# Fitting a nanobody to a cupin surface

The surface covered by this nanobody is mostly loops, with a few strand residues alongside. It offers exposed backbone for hydrogen bonding and a patch of leucine, isoleucine, proline and aromatic side chains. It belongs to a cupin domain-containing protein from Sphaerobacter thermophilus.

Target: MTEFLLTPSGERRLQVIESHIEPGGGSGDGLYSLPADAEFVHVIAGRLDIEVEGNHYHLTAGDSLTFPARSPHCWRNPSADEVTHVIWVLAPSPW

Starting nanobody: QVKLQQSGGGLVQPGGSLRLSCAASESLSSFKTMGWYRQAPGNQRELVATITSDGTTNYADSVKGRFTISRDNAKNTVYLQMNNLEPGDTAVYYCNLGRDNKIYGYIDYWGQGTQVTVSS

Computed backbone of the complex, before any changes:
């Protein structure tokens, strides 16, 4: 997985990250949480499976999901052969 | 990717003891905070105990004097020793390890949960 921070250093109101997720790539086997109020994901291309507090979402290009960043979550690219491109937003910035 | 594998739960009578274990797939030295949370049915997940990288511990009032958090850096394992267990300690226990991250600022990782049941 390759990630790019799209917001400038020192921005505290939001953080925007672009991710390129290889086939079968993901956040890992465990759940995690981040120190922000809201987390938003938008799928630019490909597919993204995401679990948030036991709820499962299957996103495809053009889909979005907003959820509490502090809720335990995980995600993966379920494709065997396509890269998934997504934008993540955290608000406020966890920095 | 961080993986946390929990073990050590089960059924115990009041007054009994259990030790929970949480094995990390990475060195514990890479984490800033380590801890245990619990969640009973119908309740929010609550803090039980934490230990920071410098060895400072903190406990919820309800478990002080009965529970002890510790770690073994050689085994990359965090422990919760639970003594004098009460029915009110019945919950699913989750280990939590957190650290700074260059992109997200901070990340909390969670184990899968271990059931502890104190019967009467």
């Amino acid at each position: 997985m390759t990630e790019f921070l799209l917001t400038p250093s020192g921005e505290r109101r939001l953080q925007v990250i672009e991710s390129h997720i290889e086939p079968g790539g993901g956040s890992g086997d465990g759940l995690y949480s981040l120190p922000a109020d809201a987390e938003f994901v938008h799928v630019i291309a490909g597919r993204l499976d995401i679990e948030v507090e036991g709820n499962h979402y299957h996103l495809t290009a053009g889909d979005s999901l907003t959820f509490p960043a502090r809720s335990p979550h995980c995600w993966r690219n379920p494709s065997a052969d396509e890269v998934t491109h997504v934008i993540w937003v955290l608000a406020p910035s966890p920095w | 990717q961080v993986k946390l594998q929990q073990s050590g739960g089960g059924l115990v009578q009041p007054g009994g003891s259990l030790r929970l274990s949480c094995a990390a797939s990475e060195s514990l030295s890479s984490f800033k905070t380590m801890g245990w949370y619990r969640q009973a049915p119908g309740n929010q997940r609550e803090l039980v105990a934490t230990i920071t990288s410098d060895g400072t511990t903190n406990y919820a009032d309800s478990v002080k004097g009965r529970f002890t958090i510790s770690r073994d850096n050689a085994k990359n394992t965090v422990y919760l020793q639970m003594n004098n267990l009460e029915p009110g300690d019945t919950a699913v226990y989750y280990c939590n390890l957190g650290r700074d991250n260059k992109i997200y600022g901070y990340i909390d990782y969670w184990g899968q949960g271990t059931q502890v049941t104190v019967s009467s």

Numbering runs sequentially along each chain rather than following an antibody scheme. All structures and effects here came from a prediction model, so real binding may differ.

Most starting contacts came from the binder's CDR3, its third hypervariable loop, where all the swaps fell. Each step was made on the best design so far, called the baseline, and compared with it.

## K to G at position 102, Y to S at position 106

The binder's K102 only grazed the target's W95, while Y106 rested against the target's P35. The short version for this pair: likely much worse binding.

The model found no convincing placement for the variant. Glycine may have loosened the loop, and serine offers little surface to a proline, but the two effects could not be separated.

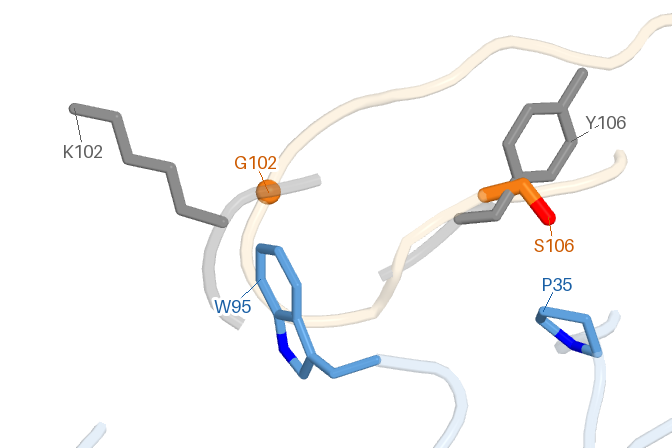
Y to S at position 106 and K to G at position 102, with old side chains in gray, new ones in orange and the target's P35 and W95 in blue. Throughout, dashed lines are the polar contacts of just the one model drawn; the text counts only contacts that most of the models share.

## Y to Q at position 104

The binder's Y104 nestled against the target's I17, L34 and L90 and hydrogen-bonded to its E3. The glutamine variant's predicted grip was far looser than before.

No reliable complex emerged. Glutamine can form hydrogen bonds, but it probably could not replace a broad ring against three greasy side chains.

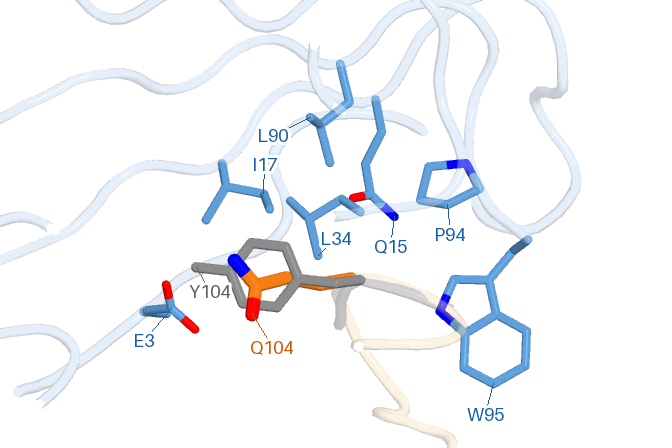
Y to Q at position 104, near the target's E3, I17, L34 and L90.

## Y to E at position 104, Y to S at position 109

This step changed the same tyrosine along with Y109, which lay against the target's Y32. The variant would presumably bind much more weakly than the baseline.

Its position on the target was uncertain. Glutamate would bring negative charge to a hydrophobic patch near the target's acidic E3, and serine would give up an aromatic contact. Either could have hurt.

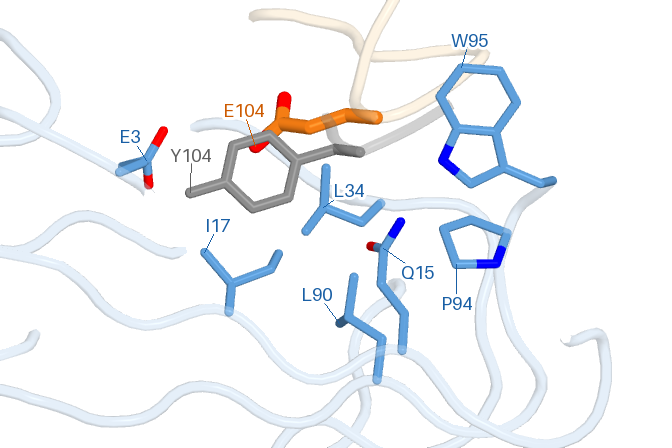
Y to E at position 104, overlaid on the baseline pose by the target's E3, I17, L34 and L90.

## K to Y at position 102, Y to I at position 104

The lysine had skimmed the target's W95, and the tyrosine had covered its I17, L34 and L90. Assessed against the target, this variant showed a large predicted loss in affinity.

There was no dependable structure to inspect. Losing the well-connected tyrosine seemed the likelier cause, though this step alone could not show that.

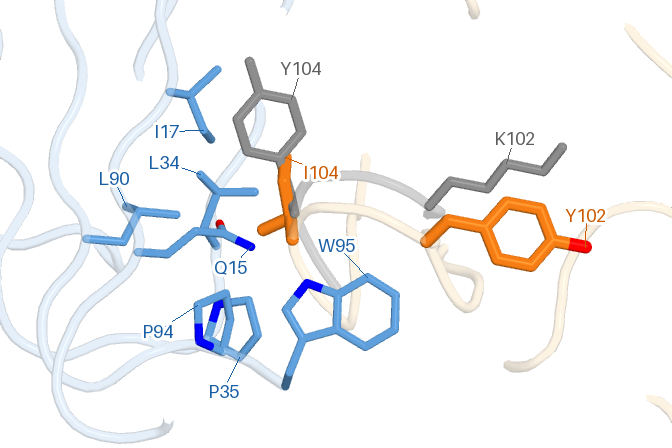
Y to I at position 104 and K to Y at position 102, overlaid on the baseline pose by the target's I17, L34, L90 and W95.

## Y to M at position 104, D to K at position 108

Next to change were Y104, on the hydrophobic patch, and D108, whose backbone hydrogen-bonded to the backbone of the target's S33. For this variant, we'd expect far weaker binding than the baseline's.

The model could not settle on a complex. Methionine lacks tyrosine's flat shape and hydroxyl. Lysine could in principle keep the backbone bond, but the charge reversal may have disturbed the loop.

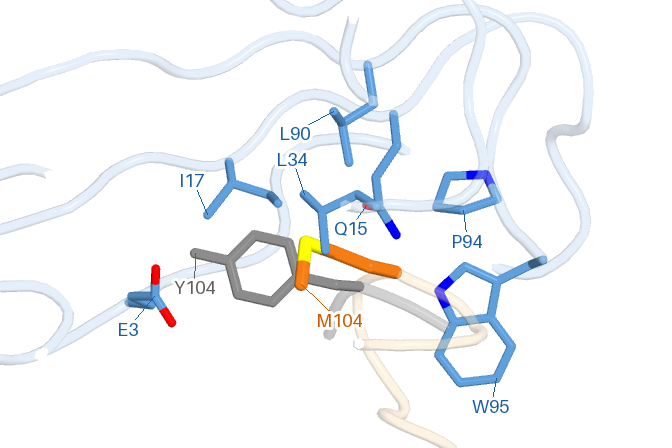
Y to M at position 104, overlaid on the baseline pose by the target's E3, I17, L34 and L90.

## G to H at position 105, Y to H at position 109

The binder's G105 made only glancing contact with the target's P94 and W95, while Y109 leaned on the target's Y32. In short, the two histidines likely meant much worse binding.

No trustworthy pose resulted. A smaller, more polar ring might suit the target's Y32 poorly, but the swap at 105 could also have contributed.

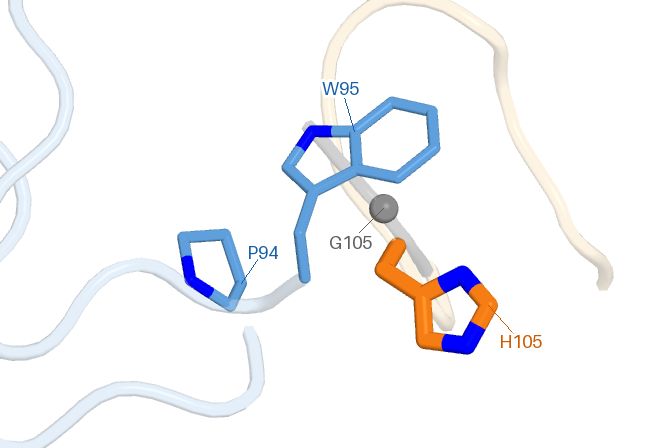
G to H at position 105, overlaid on the baseline pose by the target's P94 and W95.

## N to S at position 101

The binder's N101 sat at the fringe of the interface, just brushing the target's W95. With serine, the modelled grip was much looser than before.

The variant could not be placed with confidence, and so slight a contact does not explain why. Perhaps asparagine helped hold the loop's shape.

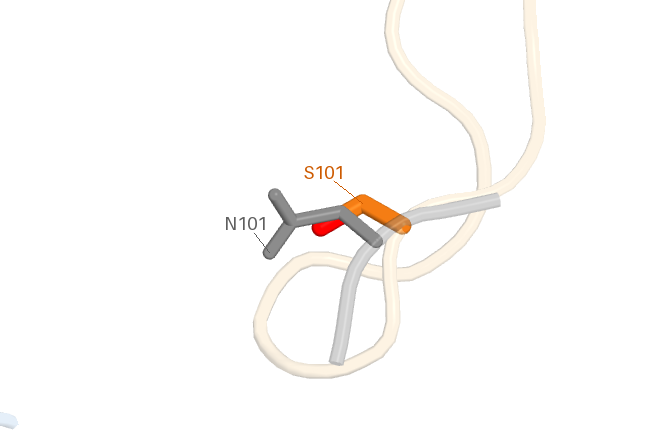
N to S at position 101, with no target residue close enough to be drawn.

## G to Y at position 105

Having no side chain, the binder's G105 had scarcely reached the target's P94 and W95. The tyrosine variant would presumably bind on par with the baseline.

The new ring settled against the target's P35, P94 and W95. There was evidently room for it, but extra contact brought no clear predicted benefit, and the swap was not kept.

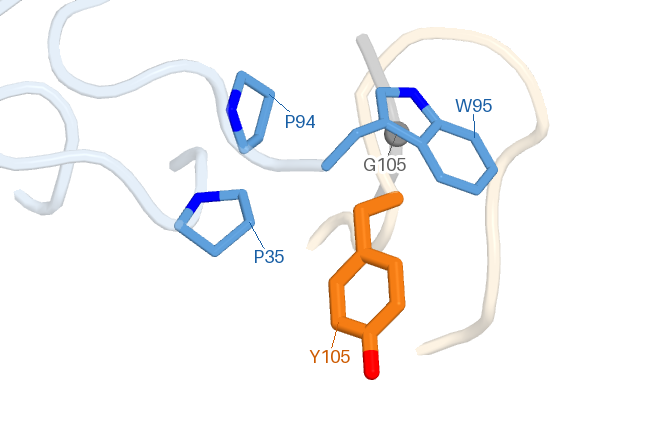
G to Y at position 105, near the target's P35, P94 and W95.

## I to M at position 107, Y to Q at position 109

Both of these binder residues pressed on the target's Y32, and I107 also met its L34. The computed result was a steep loss in affinity.

No convincing arrangement was found. Exchanging a branched side chain and a ring for two flexible ones may have spoiled the fit around the target's Y32, though neither swap was tested alone.

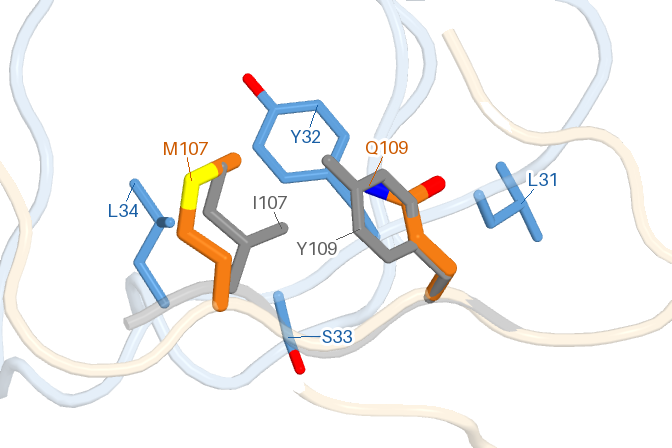
I to M at position 107 and Y to Q at position 109, overlaid on the baseline pose by the target's Y32 and L34.

## Y to I at position 104

Here isoleucine alone replaced the tyrosine spanning the target's E3, I17, L34 and L90. We'd expect this variant to bind far more weakly than the baseline.

It had no reliable pose, suggesting that hydrophobicity was not enough without tyrosine's reach and shape. This swap was also sufficient to account for the earlier result when it was paired with Y102.

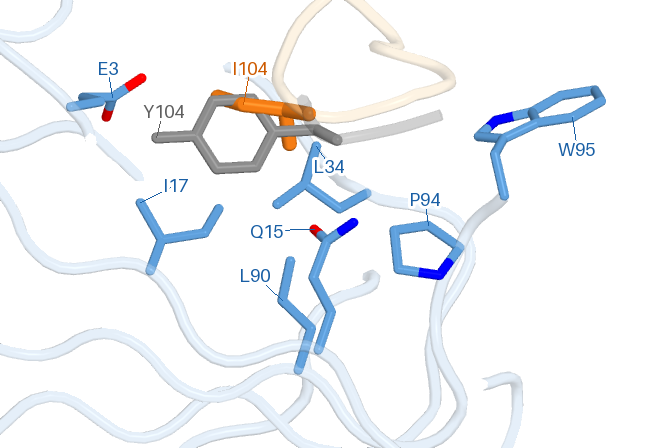
Y to I at position 104, near the target's E3, I17, L34 and L90.

## Y to K at position 104, I to L at position 107

The binder's Y104 and I107 shared contact with the target's L34, and I107 also touched its Y32. The short version: probably much worse binding.

The complex was left uncertain. Lysine's charge would sit awkwardly among hydrophobic residues, even with the target's E3 nearby. The milder leucine swap could not be judged separately.

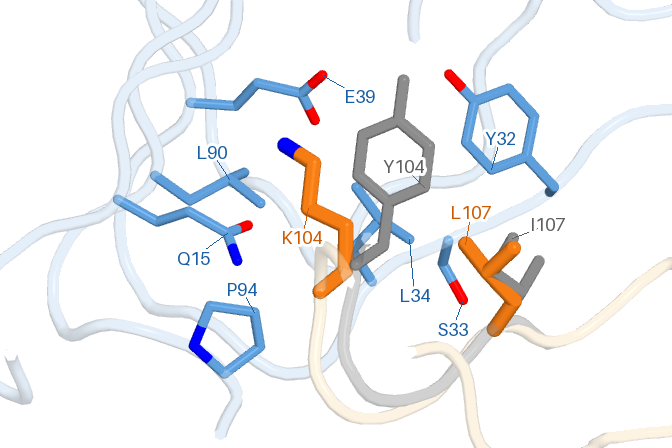
Y to K at position 104 and I to L at position 107, overlaid on the baseline pose by the target's Y32, L34 and L90.

## K to Y at position 102

This time the lysine that grazed the target's W95 was the only residue changed. The variant's predicted grip was tighter than before, and it became the baseline.

Y102 still hardly touched the target's W95, and the binder's Y106 no longer lay firmly against the target's P35. The contacts do not explain the gain, which may have reflected a change in loop shape.

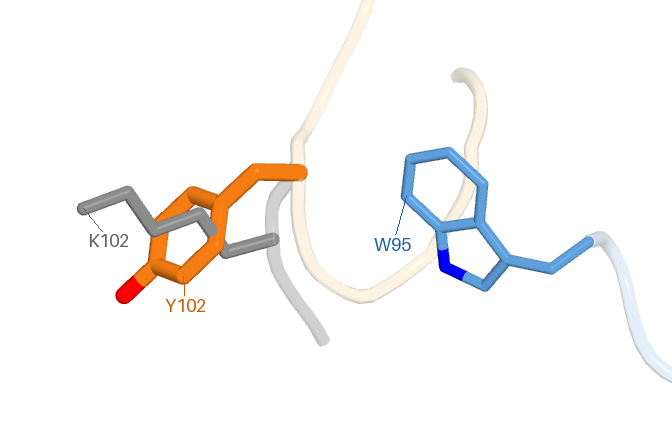
K to Y at position 102, near the target's W95.

## Y to F at position 104

On the new baseline, this swap removed only the hydroxyl from the ring covering the target's I17, L34 and L90. The variant would presumably bind much more weakly than the baseline.

Even with the ring retained, no confident complex formed in the model. The hydroxyl therefore seemed to matter, possibly through the hydrogen bond to the target's E3.

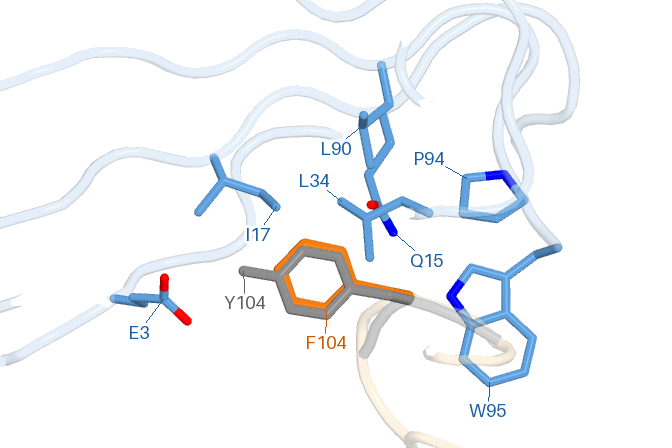
Y to F at position 104, near the target's E3, I17, L34 and L90.

## Y to F at position 104, G to N at position 105

The tyrosine on the hydrophobic patch changed together with the glycine that skimmed the target's P94 and W95. Against the target, the pair gave a large computed loss in affinity.

Again the placement was unreliable. Phenylalanine had done this by itself, so the step said little about asparagine.

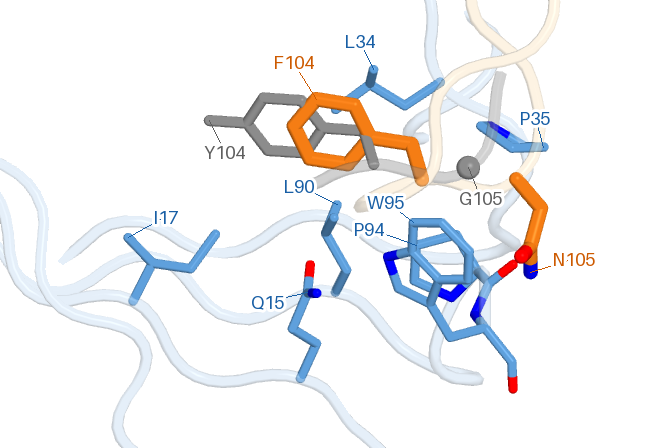
Y to F at position 104 and G to N at position 105, overlaid on the baseline pose by the target's L34, L90, P94 and W95.

## Y to R at position 106

In this baseline, the binder's Y106 only brushed the target's S33, L34 and P35. With arginine, we'd expect binding to be far weaker than the baseline's.

No credible pose emerged, which those faint contacts cannot explain. The ring may have supported the loop itself, a role that serine might also have filled poorly.

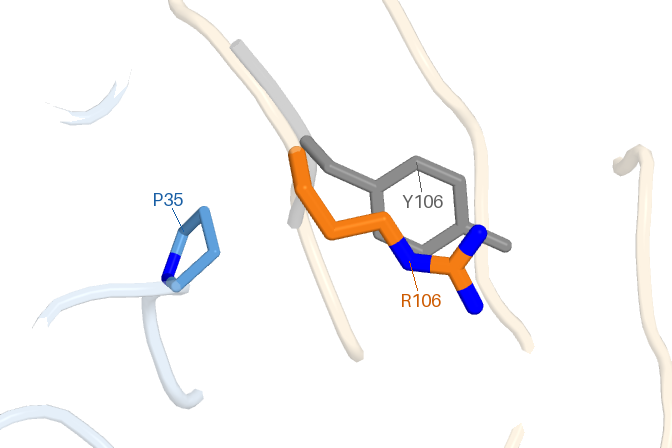
Y to R at position 106, overlaid on the baseline pose by the target's P35.

## I to D at position 107, Y to W at position 109

The binder's I107 lay against the target's Y32 and L34, with Y109 also on that Y32. In brief, binding was likely much worse.

The model could not place this variant reliably. Aspartate would put a charge against nonpolar surface, and tryptophan might crowd the site, but their shares of the loss are unknown.

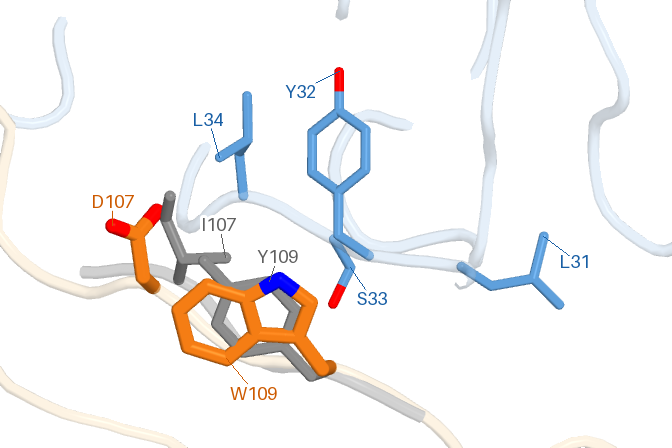
I to D at position 107 and Y to W at position 109, overlaid on the baseline pose by the target's Y32 and L34.

## Y to V at position 102, G to N at position 105

Both binder residues lightly touched the target's W95, and G105 also skimmed its P94. This variant's predicted grip was far tighter than before, making it the baseline.

V102 remained marginal to the interface. N105 fitted against the target's P94 and W95 and hydrogen-bonded to the P94 backbone. Elsewhere, the binder's Q1 gained contact with the target's S27, including a hydrogen bond to its backbone.

Asparagine's compact amide may have supplied a polar fit that tyrosine at 105 had lacked. Still, the swaps came together, so neither can take sole credit.

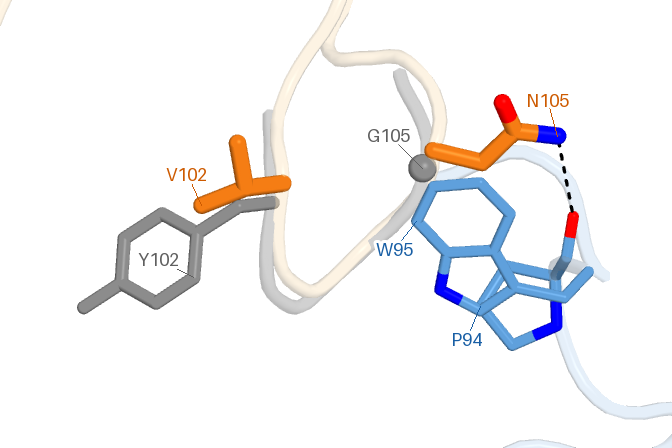
G to N at position 105 and Y to V at position 102, near the target's P94 and W95.

## What this target wants from a binder

The best design carried V102 and N105 in place of the original K102 and G105. It had a confidently modelled interface and far stronger predicted binding than the start.

Best design: QVKLQQSGGGLVQPGGSLRLSCAASESLSSFKTMGWYRQAPGNQRELVATITSDGTTNYADSVKGRFTISRDNAKNTVYLQMNNLEPGDTAVYYCNLGRDNVIYNYIDYWGQGTQVTVSS

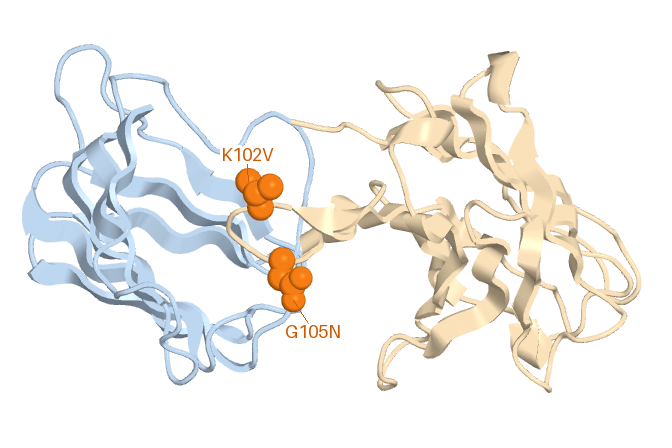
The whole final complex, with the target in pale blue, the binder in pale orange and side chains that differ from the start as orange spheres.

The predictions favored tyrosine at binder position 104, against the target's I17, L34 and L90. Every replacement fared badly, even phenylalanine. The hydrogen bond to the target's E3 was not seen in the final model, however, so the hydroxyl's role remained uncertain.

They also favored keeping the hydrophobic I107 and aromatic Y109 against the target's Y32, although these were only changed in paired swaps. At 105, a small amide able to reach the target's P94 backbone worked well alongside valine at 102.

The remaining contacts lay at positions that stayed unchanged. The backbone of the binder's I103 bonded to the target's Q15 and W95, and D108 and W110 paired with the backbone of the target's S33 and L31. W110 also lay against the target's Y32 and P72, while the binder's R45 met that P72 and its Q1 met the target's S27 and G28.

The predictions argued against putting charge on the hydrophobic patch or counting on bulk alone at 105. They also discouraged treating light contact as freedom to swap, since single changes to the binder's N101 and Y106 each brought a large predicted loss.